Designing a minibinder for a Paenibacillus AraC effector-binding domain

The target is an AraC effector-binding domain-containing protein from Paenibacillus.

Target sequence: MNTNIGRQKKPRIESRPAMSVRGVGARTTNEAEAGADGVIPRLWEHYFRSGIQGAAAGDQAVYAVYTDYESDASGAYTLVIGHETEGTFGDGPDREEVEHVRRTESQNAESIGSIESTESVENLYRAGSPGGAKREEEGTIVERSVFIPESRYLVFPAKPGPFQETVPQAWQEIWSYFQDAEEVRAYSGDFEHYRFQAADPAHPVVEIYIAIK

Starting binder sequence: SEEEREEEIMRQVKEAMKKYGIPSSFEPDGRSVIRDIRRNSKGRLSVEEIAEIVLPYLLFKYHRQ

Predicted starting complex, target first:
């Protein structure tokens, strides 16, 4: 009997509004991550050292966002580990950040140039930026923001345990699920949602959200 | 002082390390990450907030064996 026994446990479906995530990011492929020198462990190291946790507005969850897919799971993608940020009036977080910092600094000093010179995300996103061309390379870690549109998701929980072990296991289940699933992946942005609990930080609650059409 | 704040953070981290069985050999890793977080956050994080970041980090390092 050729049946889909492995699909009898359907993951839940959840609709979520659009969100923005700011964190440490890198461009990579699943082929690169299968090797000994994959960037994801280094990305987590950078995340913990980054101090960006202070920018999280009320929500302490950590997001690991897979976005900007070149094609499907076989191509390149961007991974950002960070926190949800409050949005602006649409697609202008750079404008709001610049205006806010400029107001504060104009009261203290003439320092508009310091905003542009310290951590220019513009240099990282723009082709031809001075000294920024190497930052487009696979494995280069930079701080950046990503946007995930409103979507429907299949939600896959990871088992309890060290997330370095349980999250890869959950991805194996996800790949198995989609081999013959009725749902079609959207590749519009997928994410892992980590809730670290102060009472039991060894066992974060982790769910993986896979965008579907 | 900066040194006093670092030591207070490390005191809280050591208490948590003992509770979770993280060997004292990880204390240098803890201090290293405390210094990076303080520098990168430019003083925007409290002692308690930094300690809450450091413990998951040390668990991450300890379990990566």
């Amino acid at each position: 009997m050729n049946t889909n026994i492995g699909r009898q446990k359907k993951p839940r479906i959840e609709s979520r509004p659009a969100m923005s995530v700011r964190g440490v990011g890198a461009r990579t492929t699943n082929e690169a991550e299968a090797g000994a020198d994959g960037v994801i462990p280094r990305l987590w190291e950078h995340y913990f050292r980054s101090g960006i946790q202070g920018a999280a507005a009320g929500d302490q969850a950590v997001y690991a966002v897979y976005t900007d897919y070149e094609s499907d799971a076989s191509g390149a993608y961007t991974l950002v580990i960070g926190h949800e940020t409050e949005g602006t009036f649409g697609d202008g977080p750079d404008r709001e950040e610049v205006e806010h910092v400029r107001r504060t600094e104009s009261q203290n000093a003439e320092s508009i140039g310091s905003i542009e010179s310290t951590e220019s995300v513009e240099n990282l996103y723009r082709a031809g930026s001075p000294g920024g061309a190497k930052r487009e390379e696979e494995g280069t870690i930079v701080e950046r923001s990503v946007f995930i549109p409103e979507s429907r998701y299949l939600v896959f929980p990871a088992k309890p345990g060290p997330f370095q072990e349980t999250v890869p296991q959950a991805w194996q289940e996800i790949w198995s699920y989609f081999q013959d699933a009725e749902e079609v992946r959207a590749y519009s942005g997928d994410f892992e949602h980590y809730r670290f609990q102060a009472a039991d930080p060894a066992h974060p609650v982790v769910e993986i959200y896979i965008a579907i059409k | 002082s900066e040194e006093e704040r670092e030591e207070e953070i490390m005191r809280q981290v050591k208490e948590a390390m003992k509770k979770y069985g993280i060997p004292s050999s990880f204390e240098p890793d803890g201090r290293s990450v405390i210094r990076d977080i303080r520098r990168n956050s430019k003083g925007r994080l409290s002692v308690e907030e930094i300690a809450e970041i450091v413990l998951p980090y040390l668990l991450f390092k300890y379990h990566r064996q």

Every structure and every effect on binding described here comes from computation rather than experiment.

1. What happens when the starting binder, our first baseline, receives Asn40→Glu/Phe60→Ser? Prediction: The mutant ranks far worse. In the baseline, binder Asn40 in helix 2 hydrogen-bonds to the backbone of target Arg49 and rests against Ser50. Binder Phe60 in helix 3 nestles among target Trp44, Phe48, Phe163 and Gln164, with a backbone hydrogen bond to Gln164. The mutant cannot be placed reliably on the target. Serine is probably too small for that aromatic patch, and glutamate lacks asparagine's side-chain hydrogen-bond donor, but either mutation could be responsible.

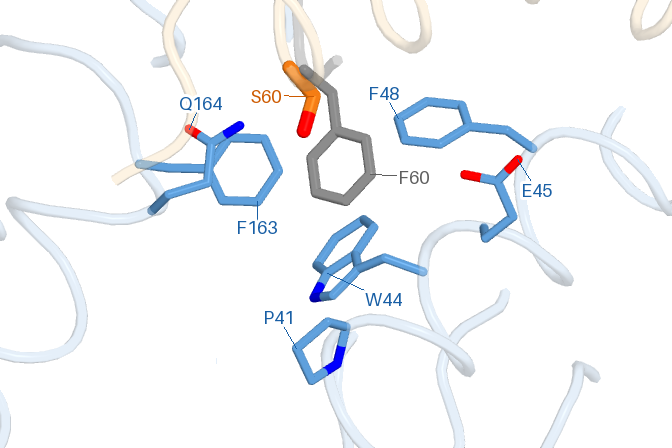
Phe60→Ser, overlaid on the baseline pose near target Trp44, Phe48, Phe163 and Gln164, with the old side chain gray, the new one orange and target residues blue. Each close-up shows one of several predicted models, with close polar atoms joined by dashes; some don't hold up in repeat predictions, and the text doesn't count them.

2. How does the binder respond to Leu55→His in helix 3? Prediction: The mutation is expected to reduce affinity sharply. Leucine lies against target Pro201, and histidine does too, so the contacts do not explain the drop. The rigid imidazole ring may simply fit this spot poorly.

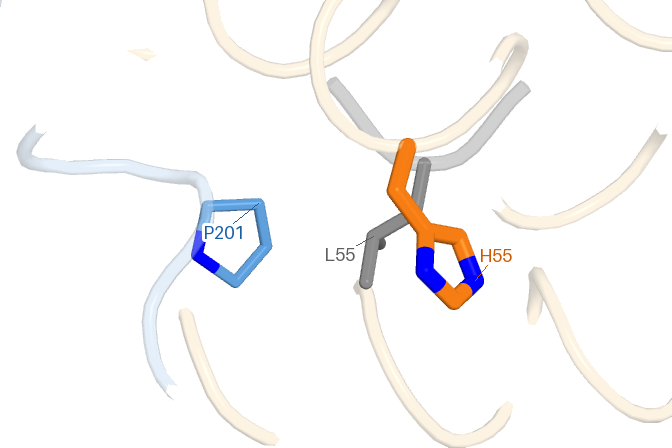
Leu55→His beside target Pro201.

3. What does Val33→Glu do in helix 2? Prediction: This mutant falls far below the baseline. Binder Val33 lies against target Arg49, whereas the glutamate version has no dependable docking position. An acid beside an arginine looks attractive, but binder Asp36 already forms a salt bridge with Arg49. A plausible reading is that position 33 offers a close nonpolar contact, where a longer, charged side chain is hard to accommodate.

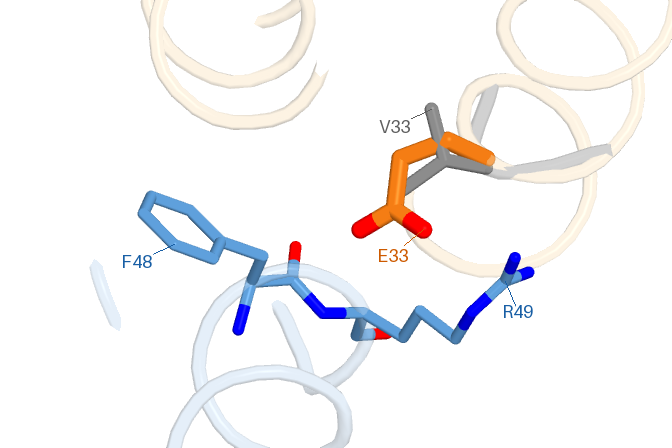
Val33→Glu, overlaid on the baseline pose near target Phe48 and Arg49.

4. Does removing a single carbon, with Ile53→Val in helix 3, matter? Prediction: It does, and the mutant ranks much worse. Binder Ile53 sits against target Phe48 and Gln53, and with valine the modelled binding arrangement becomes uncertain. Both side chains are hydrophobic and branched, which suggests that isoleucine's extra reach is needed to fill this space.

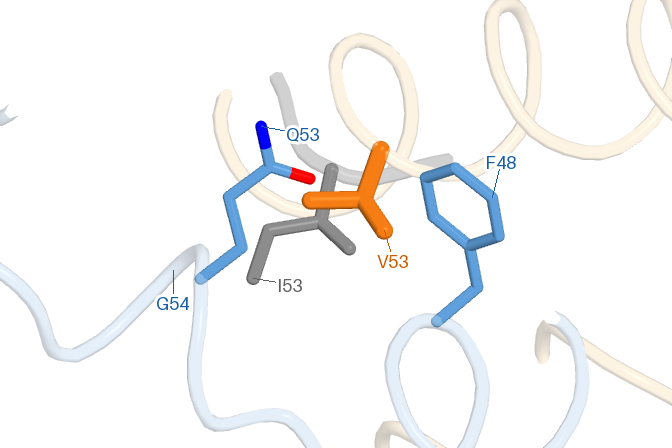
Ile53→Val with target Phe48, Gln53 and Gly54.

5. What follows from Tyr20→Lys/Phe26→Leu, in helices 1 and 2? Prediction: A large reduction in affinity is expected. Binder Tyr20 rests on target Pro201, while lysine gives up that contact and hydrogen-bonds to the backbone of Ala199. Position 26 has no consistent contact with the target before or after. The new bond may be poor compensation for nonpolar cover over the proline, although Phe26→Leu could also disturb the binder's own fold.

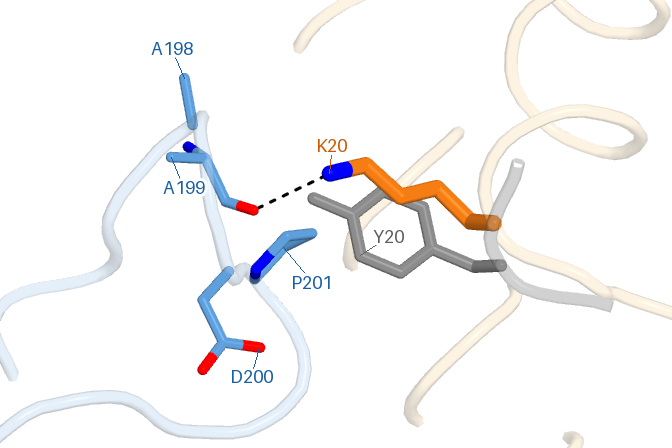
Tyr20→Lys beside the target loop from Ala198 to Pro201.

6. Where does Asp29→Glu/Gly30→Ala in helix 2 leave the design? Prediction: It ranks better, and this mutant becomes the baseline. Neither original residue holds a lasting contact with the target. The longer Glu29 now forms a salt bridge with target Arg49, while Ala30 still makes no regular contact. Alanine favors a helix more than glycine does, so the gain could come from the charge pair, a steadier helix or both.

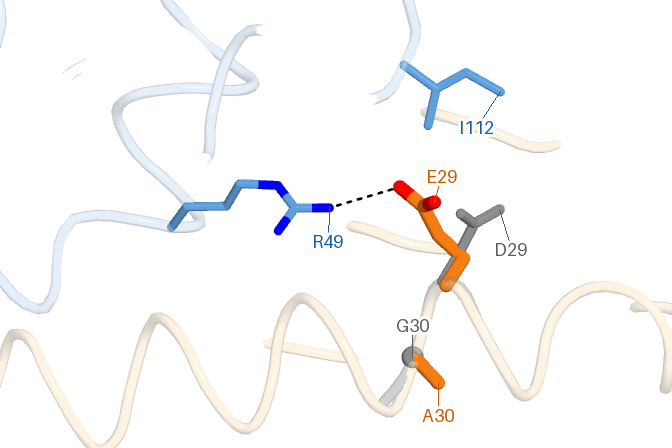
Asp29→Glu/Gly30→Ala near target Arg49 and Ile112, with the old binder overlaid on the new pose.

7. How does Phe60→Arg/Arg64→Gln in helix 3 compare with this baseline? Prediction: It is expected to reduce affinity greatly. Binder Arg60 still touches target Trp44 and Gln164 and hydrogen-bonds to the backbone of Pro41. However, it loses phenylalanine's contacts with Phe48 and Phe163, along with the backbone bond to Gln164. Position 64 only grazes target Pro41 in either form. Placing a charge in the aromatic patch is the likelier cause, though it is not tested alone.

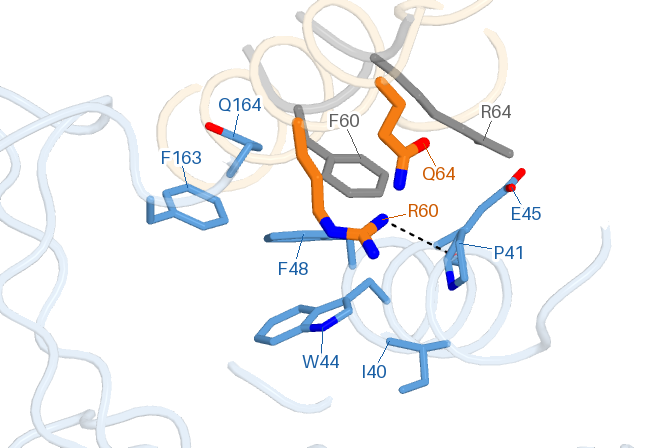
Phe60→Arg/Arg64→Gln near target Pro41, Trp44, Phe48, Phe163 and Gln164.

8. What if Tyr20→Lys/Ser32→Glu changes helices 1 and 2 together? Prediction: The design ranks far worse. In the current baseline, binder Tyr20 hydrogen-bonds to target Asp200 and covers Pro201 and Ala202, while binder Ser32 hydrogen-bonds to target Arg49. No trustworthy complex emerges for the mutant. Lys20 also appears in mutant 5, which casts suspicion on it, but each time it has a companion mutation, and Glu32 might crowd the acids already around Arg49.

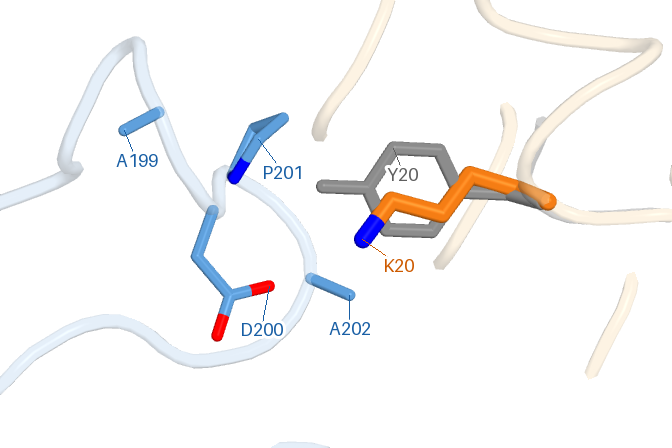
Tyr20→Lys, overlaid on the baseline pose near target Ala199, Asp200, Pro201 and Ala202.

9. What is the effect of Pro56→Ile within helix 3? Prediction: It is expected to enhance affinity, and it joins the baseline. Isoleucine touches the same target residues as proline: Phe48, Phe196 and Pro201. Elsewhere, Arg44 in a binder loop gains hydrogen bonds to the backbone of target Gly51 and Gln53. Isoleucine offers more hydrophobic surface and restores the backbone NH that proline lacks, so it may both fill the site better and let the helix settle differently.

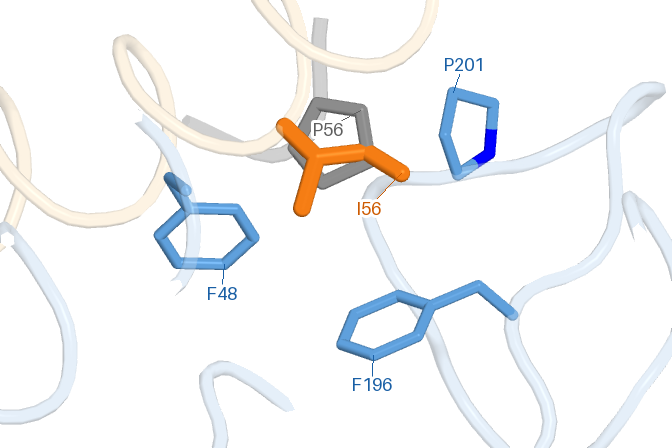
Pro56→Ile with target Phe48, Phe196 and Pro201.

10. How does Asp36→Tyr/Leu45→Asn, in helix 2 and the following loop, fare? Prediction: It ranks well below the baseline, by a large margin. Binder Asp36 lies against target Arg49 and forms a salt bridge with it, while binder Leu45 brushes target Gly51, Gln53 and Gly54. The mutant's position on the target is unresolved. Tyrosine cannot supply the negative charge, and asparagine makes the loop more polar, so both are plausible contributors.

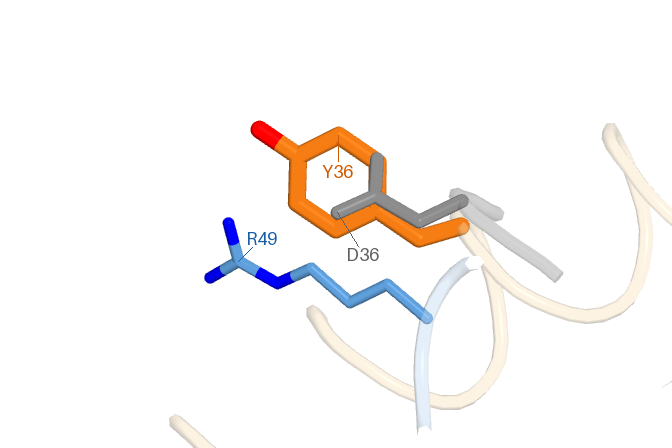
Asp36→Tyr beside target Arg49.

11. What comes of Leu59→Ser in helix 3? Prediction: Affinity is expected to fall. Binder Leu59 touches target Ala202, whereas Ser59 loses that contact and makes a backbone hydrogen bond to target Gln164. Binder Tyr20 also leaves Ala202, binder Glu52 leaves target Ala198, and binder Arg44 loses its bond to target Gln53. Leucine's bulk seems to help seat the binder against the target loop around Ala202.

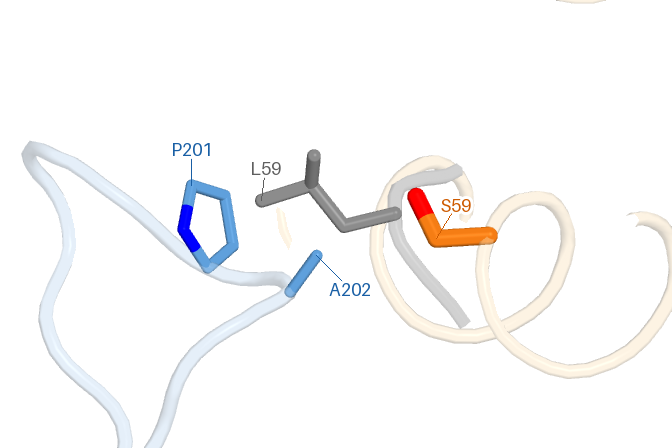
Leu59→Ser near target Pro201 and Ala202.

12. What happens when helix 3 takes Glu52→Asp/Leu55→Lys/Phe60→Met/His63→Lys? Prediction: The combination ranks better and is carried forward as the baseline. Binder Met60 keeps the contacts with target Trp44, Phe48, Phe163 and Gln164, including the backbone bond, and trades Pro41 for Glu45. Flexible and nonpolar, methionine plausibly suits the aromatic patch. Binder Asp52 only skims target Ala198, which glutamate touched more fully, and binder Lys63 keeps target Pro162 but lets go of Gln164. Binder positions 55 and 56 both leave target Pro201, while binder Leu59 picks it up. Leucine at 55 is therefore dispensable in this setting, despite the histidine result. No single mutation can be credited with the gain.

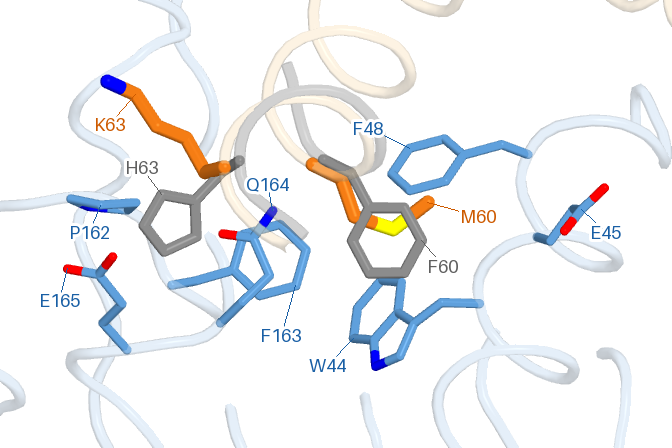
Phe60→Met/His63→Lys near target Trp44, Glu45, Phe48, Pro162, Phe163 and Gln164.

13. How does Leu45→Glu in the binder's loop affect the ranking? Prediction: The mutant ranks far worse. Leucine rests against target Gly51, and glutamate lies against Gly54 instead. Binder Lys63 also shifts from target Pro162 to Gln164, and binder Tyr57 gains a packing contact with target Arg49. These glycines offer no positive charge to pair with, so the acid may be unwelcome here and may nudge the whole binder out of position.

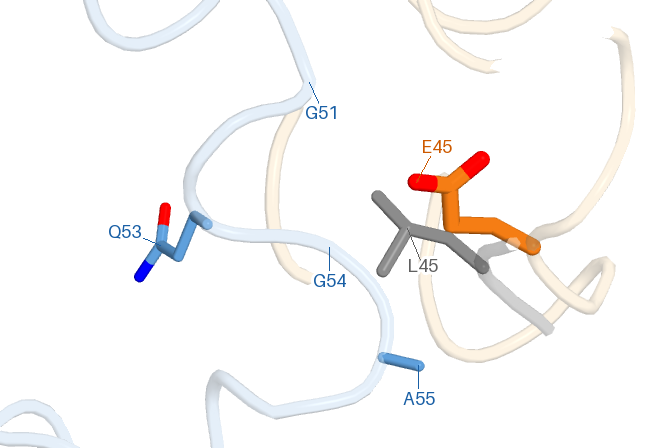
Leu45→Glu near target Gly51, Gln53, Gly54 and Ala55.

14. What does Leu59→Met in helix 3 bring? Prediction: It is expected to reduce affinity. Binder Leu59 touches target Pro201 and Ala202, but methionine retains only Ala202. Binder Ile56 regains Pro201, while binder Tyr20 loses Ala202, as it does with serine at 59. Since both replacements rank worse, leucine's branched shape appears to matter in addition to its hydrophobicity.

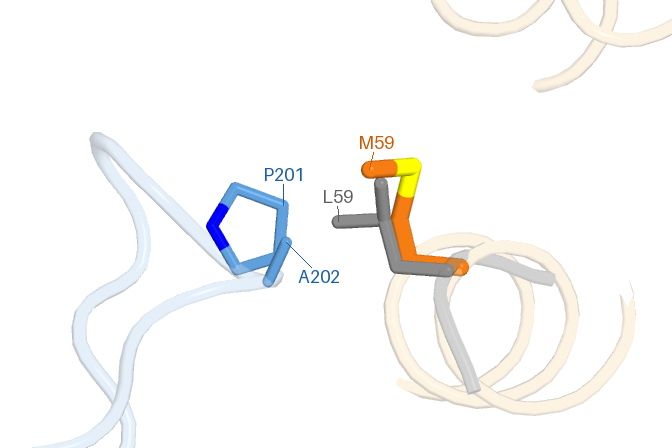
Leu59→Met beside target Pro201 and Ala202.

15. What is the net result of Tyr20→Leu/Val33→Ala/Met60→Phe/Lys63→His, spread over the three helices? Prediction: The mutant ranks about level with the baseline, which stays in place. Binder Leu20 keeps target Pro201 but loses Ala202, and binder Ala33 still touches target Arg49. Binder Phe60 adds target Pro41 to methionine's contacts, binder His63 holds target Pro162, and binder Tyr57 gains packing against Arg49. These conservative changes seem tolerable together, although gains and losses could be cancelling.

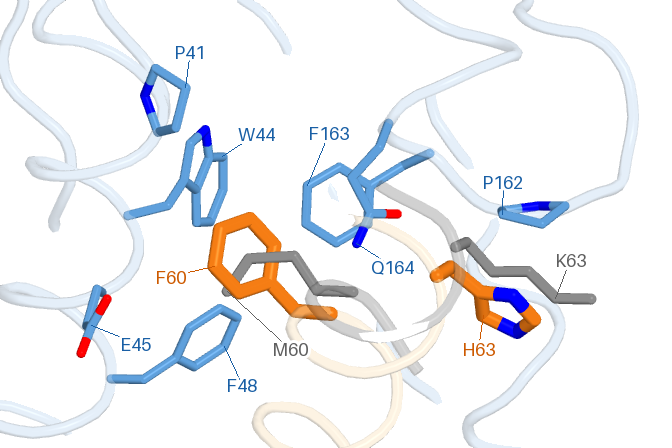
Met60→Phe/Lys63→His near target Pro41, Trp44, Phe48, Pro162, Phe163 and Gln164.

The best design overall is mutant 12, which carries Asp29→Glu/Gly30→Ala/Glu52→Asp/Leu55→Lys/Pro56→Ile/Phe60→Met/His63→Lys. It ranks far better than the starting binder, and its interface is predicted with confidence.

Final binder sequence: SEEEREEEIMRQVKEAMKKYGIPSSFEPEARSVIRDIRRNSKGRLSVEEIADIVKIYLLMKYKRQ

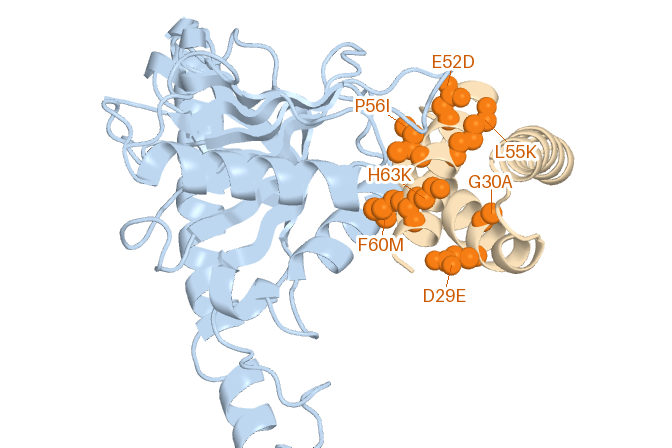
The whole final complex, with the target pale blue, the binder pale orange and the side chains that differ from the start as orange spheres.

What does this target want from a binder? The predictions favor a hydrophobic face on helix 3 covering target Trp44, Phe48, Phe163 and Phe196. That means isoleucine rather than valine at binder position 53, isoleucine rather than proline at 56, and methionine or phenylalanine at 60. Mutants with serine or arginine at 60 rank far worse. Alongside this face, the best design has binder Tyr57 hydrogen-bonding to target Arg49 and binder Lys61 pairing with target Glu45, though neither is tested by mutation.

Around target Arg49, the predictions favor keeping binder Ser32, Asp36 and Asn40 as polar partners, with Ile37 and a small nonpolar residue at 33 for packing. Adding acids indiscriminately is not favored, since mutants with glutamate at 32, 33 or 40 all rank far worse, although only 33 is tested alone. Glu29 with Ala30 is favorable, but its salt bridge is not among the final design's contacts.

At the edges, the predictions favor leucine at binder position 59 and tyrosine, or perhaps leucine, at 20 to cover the target's Pro201 loop. They also favor binder Arg44 and Leu45 against the target loop around Gly51. Glutamate at 45, histidine at 55, serine or methionine at 59 and probably lysine at 20 are the choices to avoid there.